# Swapping side chains on a nanobody against ribosomal protein uS17

A lone tyrosine stands among the valines, threonines and arginines of a site built mostly from β-strands on small ribosomal subunit protein uS17, our target. The nanobodies described here have never been made or assayed, and their structures and binding outcomes are all computed.

Target sequence: MTADRNMRRTVVGRVVSDKMDKTIVVLVETYKTHPLYGKRMKFSKKFKAHDENNTAKVGDIVEIMETRPLSKDKRFRLVRIVEEAVIV

Starting nanobody: DVQLVESGGGLVQPGGSLRLSCAASGFTFSDYTMGWFRQAPGKEREFIGAINIKGKPLWYAYSEKGRFTISRDNSKNTLYLQMNSLRPEDTAVYYCAASEDDGIFGYIWDYWGQGTLVTVSS

Modelled complex:
Amino acid sequence: MTADRNMRRTVVGRVVSDKMDKTIVVLVETYKTHPLYGKRMKFSKKFKAHDENNTAKVGDIVEIMETRPLSKDKRFRLVRIVEEAVIV
Amino acid sequence: DVQLVESGGGLVQPGGSLRLSCAASGFTFSDYTMGWFRQAPGKEREFIGAINIKGKPLWYAYSEKGRFTISRDNSKNTLYLQMNSLRPEDTAVYYCAASEDDGIFGYIWDYWGQGTLVTVSS
């Protein structure tokens, strides 16, 4: 069996905006090693996701999944609110 | 080409235990955050937990804590999910996934296995 690169993308990230009706903004922050200097560089990307029932709040960790475009910038929908991650 | 192959699924009675494996190839396994997802019949695929490149697990704080344990063996390019105290609600297809991100607060999951079925039934 092989990995299926054509499966809908799933993103787990933090809600940074819940001000729009049925729409949340989810942030992914990651670090990548700079190829020339070898030091870690912070990268951020935001995703608009549909939240039909306005259930997610700023600060929540959520799972969103790629869907057909619902608007110009909204290409994801809320799957679930992931409870607080435990960092050990 | 990235390949993720899950194994170890099967039929188990409630209260039982099962260990899932995910064999990885086609990439440098130790550079990827790995995760487990599951999809029950009629439901969306849901995130279970992840383990970072240094072997630190990231989990739900509430529902799966204490029952499921994620681990990895970078020398064998293998991700594991140990599931204990299984319940009928745990019946699902379990998917291994990989992310290029080395993040604290988020991951984009682009690489997926084909899944292994776990059935918990009396």

That tyrosine, target Y31, pairs its backbone with binder D102 in the CDR3 loop. Further along the loop, binder Y107 and W109 form backbone hydrogen bonds with target V12 and T10. Each mutant is built on the best design so far, the incumbent, and compared with it. Residues belong to the binder unless marked as the target's, and swaps lie in CDR3 unless placed elsewhere.

## I104L, G106R and Y107W

With I104L, G106R and Y107W, the mutant scores below the starting design. Originally, I104 rests on target Y31 and G106 skims target V12 and V28. The mutant cannot be placed reliably, so its contacts are unknown, but arginine may need more room than the glycine leaves.

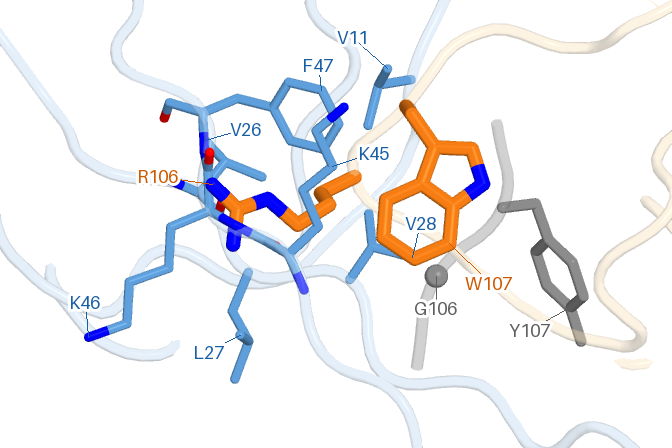
Y107W and G106R overlaid on the incumbent's pose near target V11, V28 and F47, with old side chains gray, new ones orange and target residues blue. The close-ups each come from a single predicted structure, whose polar contacts are dashed; the discussion ignores those that don't recur across predictions.

## D101S, F105Y and I108G

D101S, F105Y and I108G weaken the modelled interaction. No dependable pose emerges. I108 had nestled against target R9, V11 and F47, and glycine has no side chain to fill that space, a plausible cost among the three swaps.

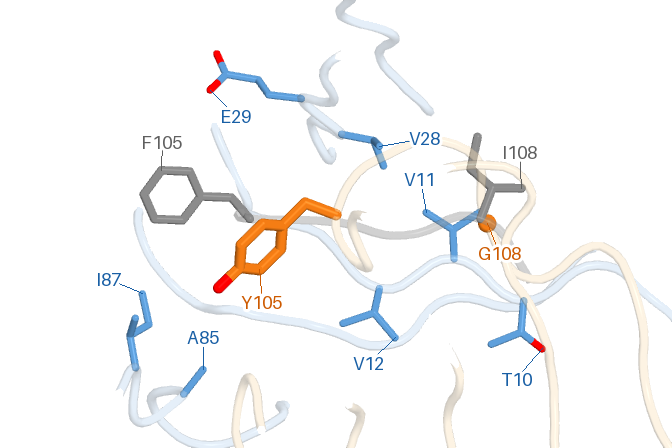
F105Y and I108G overlaid on the incumbent's pose, with target V11, V12 and V28.

## G103Y, Y107Q and D110I

Combining G103Y, Y107Q and D110I leaves predicted binding about the same, and the incumbent stays. Q107 keeps the backbone bond to target V12, which needs no aromatic ring. Position 103 loses its hydrogen bond to target T30 and position 110 its salt bridge to target R9, perhaps offset by I104 settling against target T30.

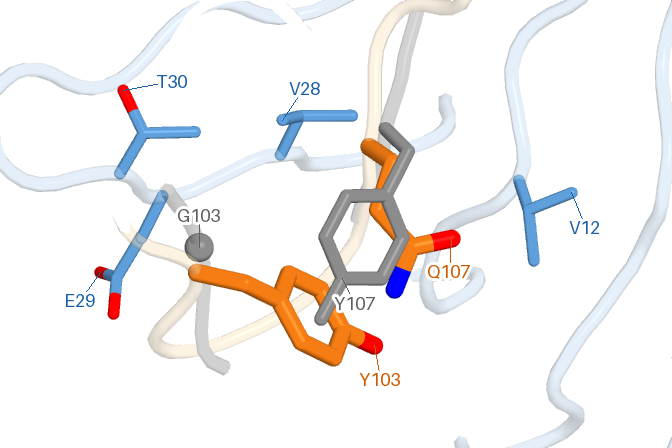
Y107Q and G103Y beside target V12, E29 and T30.

## D102L, Y107K and I108Y

The mutant carrying D102L, Y107K and I108Y is predicted to bind more weakly. Its placement is uncertain, but leucine cannot reproduce the salt bridge from D102 to target R40, and tyrosine may fit poorly where I108 sat.

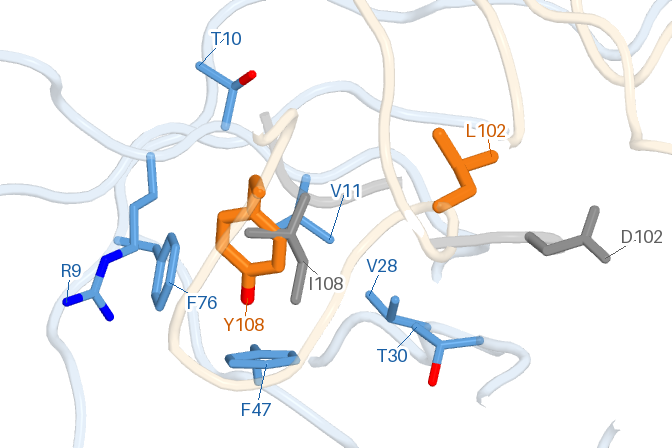
I108Y and D102L with target V11, T30 and F47.

## F105Q, W109Q and D110Y

After F105Q, W109Q and D110Y, the modelled interaction gets weaker. The swaps remove rings lying against target R14 and T10, plus the charge paired with target R9. Without a trustworthy pose, it is unclear which loss matters.

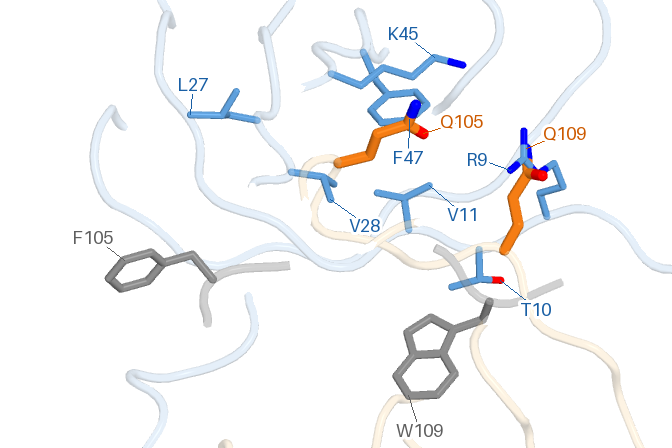
F105Q and W109Q superimposed on the incumbent's pose near target R9, T10 and L27.

## D101A and G106I

D101A with G106I scores below the incumbent. Alanine shortens a side chain that leaned on target T30, while isoleucine adds branched bulk close to the target's strands. Crowding is possible, though the geometry is too uncertain to show it.

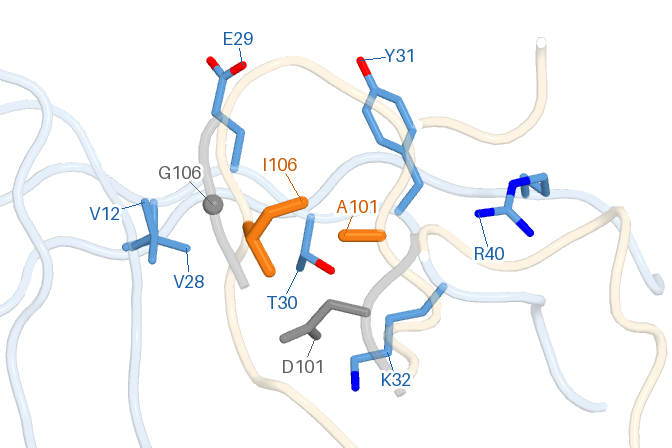
G106I and D101A near target V12, V28 and T30.

## G106Y and W109N

Swapping in G106Y and W109N gives weaker predicted binding. The nanobody finds no clear position. Tyrosine may be too large at 106, and asparagine offers little of the broad surface that tryptophan laid against target T10.

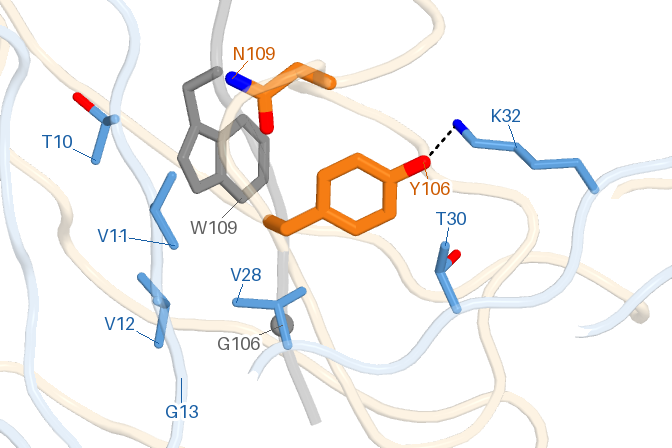
G106Y and W109N alongside target T10, V12 and G13.

## D101E, G103A and Y107R

The D101E, G103A and Y107R mutant scores below the starting design, which is still the incumbent. The old residues met target T30 and V12, partly through backbone bonds that other residues could also make. The new contacts are unresolved, leaving the cause open.

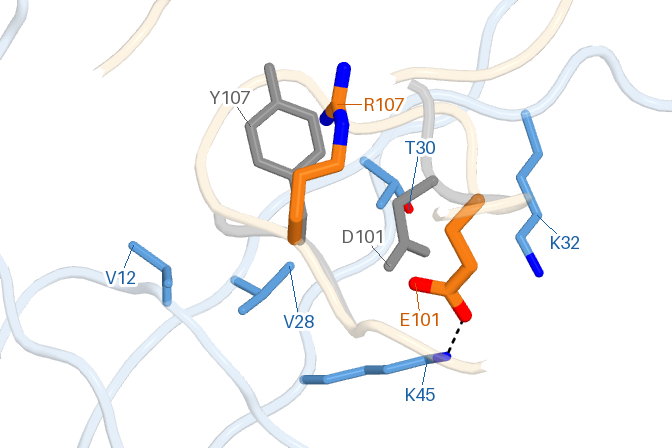
Y107R and D101E with target V12, T30 and K32.

## K56Y and F105H

With K56Y in CDR2 and F105H, the modelled interaction gets far stronger, and this mutant becomes the incumbent. Where phenylalanine simply leaned on target R14, H105 pairs with that residue's backbone and lies against target L27 and E29. A smaller, polar ring may suit these partly charged surroundings.

Y56 only grazes target V88, losing the lysine's hydrogen bond. Elsewhere, framework F37 reaches target V12 and CDR2 W59 reaches target G13, while D102 loses its backbone bonds to target T30 and Y31. Neither swap can take the credit alone.

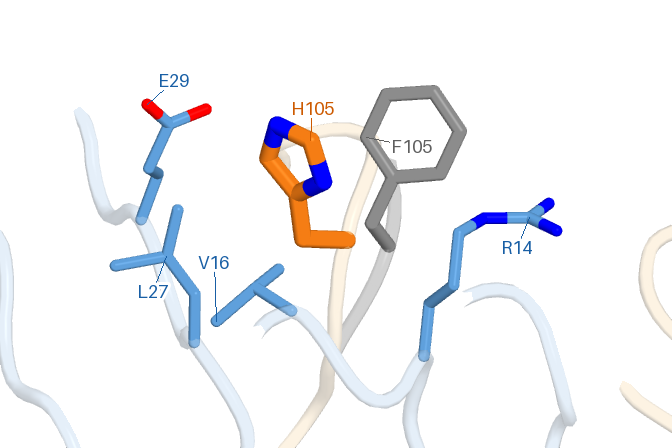
F105H among target R14, L27 and E29.

## Y107L and W109F

Y107L plus W109F scores below the new incumbent. Both positions keep their backbone bonds, but the smaller F109 loses tryptophan's contact with target V12. F37 and W59 also slip away from target V12 and G13, so thinner packing may explain the decline.

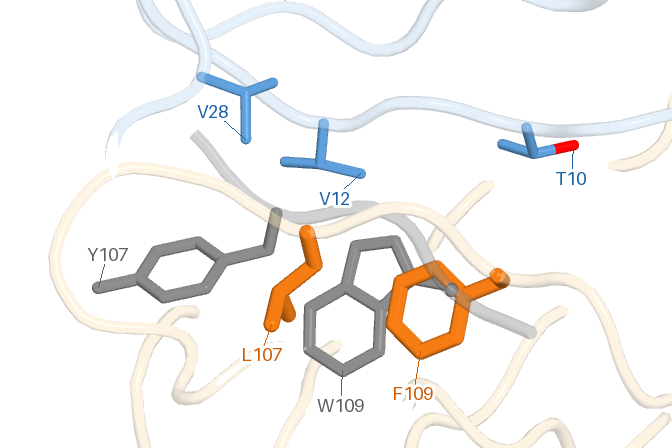
Y107L and W109F beside target T10, V12 and V28.

## I104S, Y107L and W109F

Adding I104S to Y107L and W109F also yields weaker predicted binding than the incumbent's. Serine, like the isoleucine before it, only brushes target E29. The same packing around target V12 and G13 disappears, and new backbone bonds from D102 to target T30 and from H105 to target E29 apparently do not compensate.

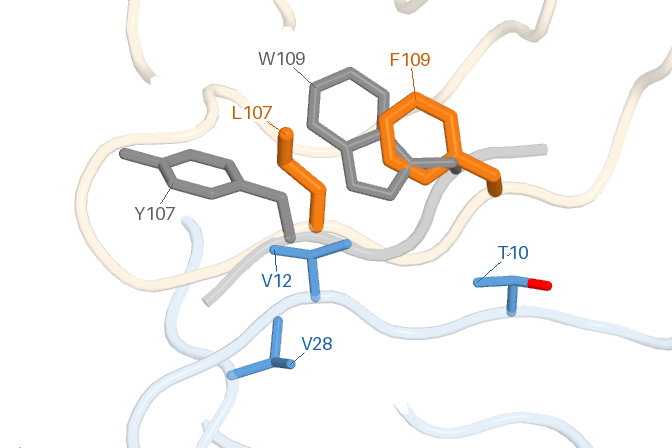
Y107L and W109F in this mutant, with target T10, V12 and V28.

## D101G, W109F and Y111Q

The mutant with D101G, W109F and Y111Q is predicted to bind more tightly, and all three swaps carry forward. G101 gives up aspartate's contacts with target V28 and T30, but its neighbours engage. E100 meets target K32, and the backbones of D102 and I104 pair with target Y31 and E29, with I104 taking over from G103.

Glycine's flexibility may let the loop settle along this strand, although no mutant isolates it. F109 keeps the backbone bond to target T10, and position 111 makes no lasting contact before or after.

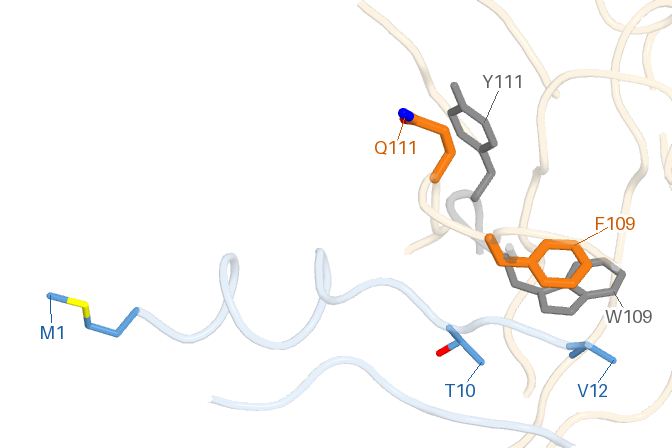
W109F and Y111Q with target M1, T10 and V12.

## Y107F and D110Y

Y107F and D110Y together weaken the modelled interaction. F107 holds target V12 as tyrosine did, and Y110 rests against target R9 as aspartate did. The contacts do not explain this result.

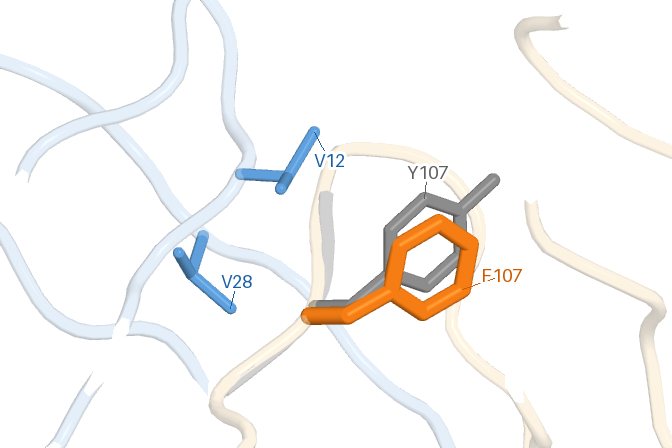
Y107F next to target V12 and V28.

## H105N and G106I

H105N paired with G106I scores far below the incumbent. H105 had gripped target E29 through hydrogen bonding and packing, whereas N105 merely skims target V12 and R14. I106 gains contact with target G13, L27 and V28, but its bulk may push the neighbouring loop out of place. New packing need not mean a better design.

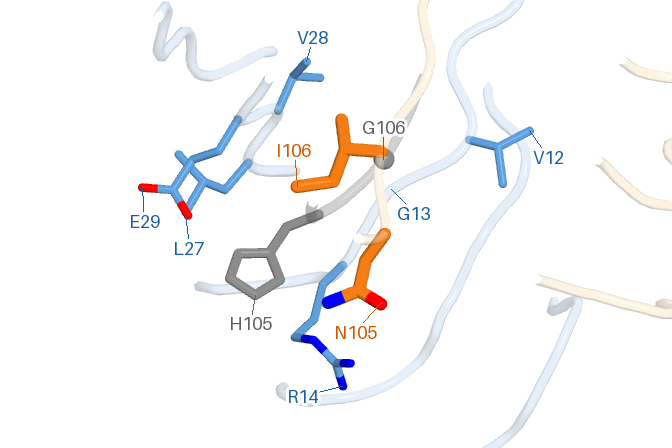
G106I and H105N amid target G13, L27, V28 and E29.

## I104S and H105G

With I104S and H105G, the nanobody is predicted to bind more tightly and becomes the incumbent. S104 gives up isoleucine's packing and its backbone bond to target E29, while G105 retains only the backbone pairing with that glutamate. Meanwhile, D102 gains hydrogen bonds to target T30 and the backbone of target Y31. The smaller residues may let the aspartate seat better, and this version of the loop appears to need no ring at 105.

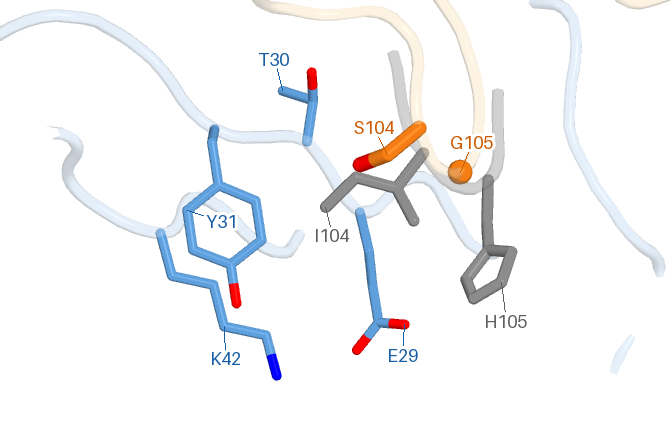
H105G and I104S along target E29, T30 and Y31.

## G101D, D102M and F109I

Under G101D, D102M and F109I, the modelled interaction gets much weaker. No reliable pose remains. Methionine cannot replace the carboxylate of D102, the residue that tied together target T30, Y31 and R40. Losing flexibility at 101 or the ring at 109 may add to the cost.

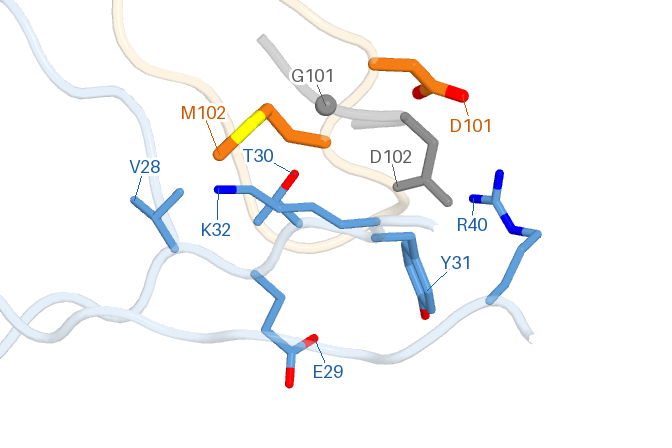
D102M and G101D near target T30, Y31 and R40.

## G101V and F109L

The G101V and F109L mutant scores far below the incumbent. Although D102 is retained, the complex is poorly defined. Branched valine may restrict the loop where glycine passed close to target T30, Y31 and K32, or leucine may support the pairing with target T10 less well than a ring does.

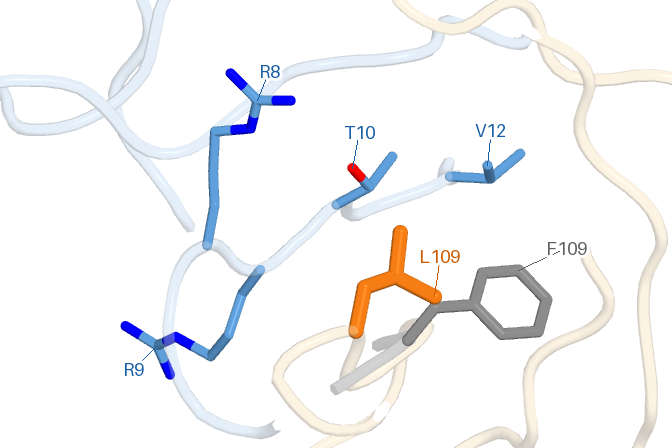
F109L overlaid on the incumbent's pose beside target R9, T10 and V12.

## K54S and Y107L

K54S in CDR2 and Y107L score about level with the incumbent, and neither is kept. Position 54 has no stable contact in either form. L107 preserves both the backbone bond and the packing with target V12, suggesting that a nonaromatic hydrophobic side chain can serve here.

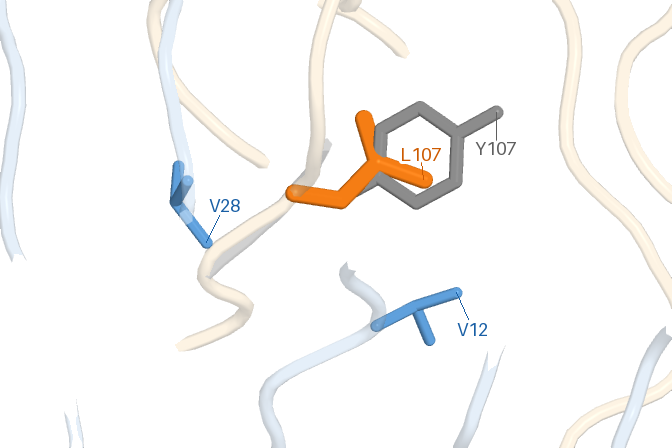
Y107L beside target V12 and V28.

## D102L and S104F

With D102L and S104F, predicted binding is far weaker. L102 still touches target R40, but the salt bridge is gone, along with the hydrogen bonds to target T30 and Y31. F104 makes only glancing contact with target E29. Losing the aspartate is the likelier cause, though the swaps are not separated.

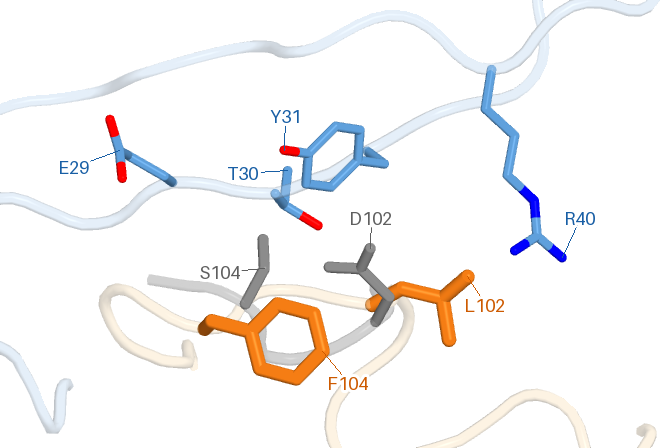
D102L and S104F with target E29, T30, Y31 and R40.

## The resulting nanobody

The best design is the incumbent established by I104S and H105G. Relative to the start, it carries K56Y, D101G, I104S, F105G, W109F and Y111Q. It scores far above the starting nanobody, and its interface is predicted with moderate confidence.

Final sequence: DVQLVESGGGLVQPGGSLRLSCAASGFTFSDYTMGWFRQAPGKEREFIGAINIKGYPLWYAYSEKGRFTISRDNSKNTLYLQMNSLRPEDTAVYYCAASEGDGSGGYIFDQWGQGTLVTVSS

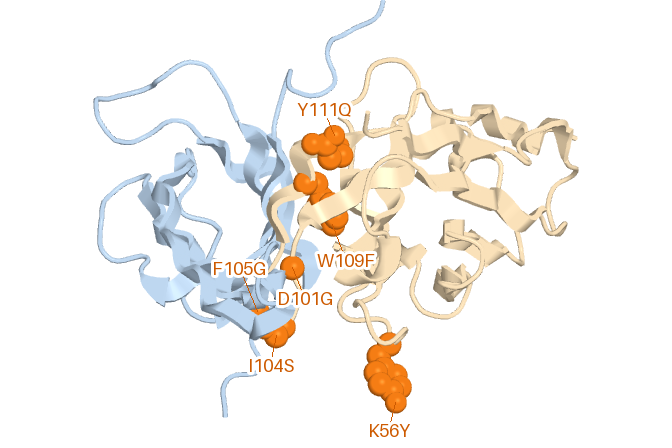
The whole final complex, with the target pale blue, the binder pale orange and side chains that differ from the start as orange spheres.

## What uS17 wants from a binder

The predictions favor a CDR3 that pairs its backbone with the target's strands: binder positions 102, 105, 107 and 109 meet target Y31, E29, V12 and T10, respectively. At 102 they favor aspartate, which also hydrogen-bonds to target T30 and forms a salt bridge with target R40. Small residues around it, glycine at 101 and 105 and serine at 104, appear to help it settle.

Hydrophobic contacts complete the modelled fit. I108 lies against target V11, V28, F43 and F47, while binder F47, W59 and Y107 cover target V12. Position 107 can accept leucine in the final loop, and every incumbent keeps an aromatic ring at 109. In the framework, acidic E44 and E46 face target R77 and R80, though no swap probes them.

The predictions argue against a hydrophobic replacement for D102, a bulky residue in place of G106, glycine or tyrosine at 108, and a nonaromatic residue at 109. Each of these comes only alongside other swaps, so treat them as patterns whose individual effects remain uncertain.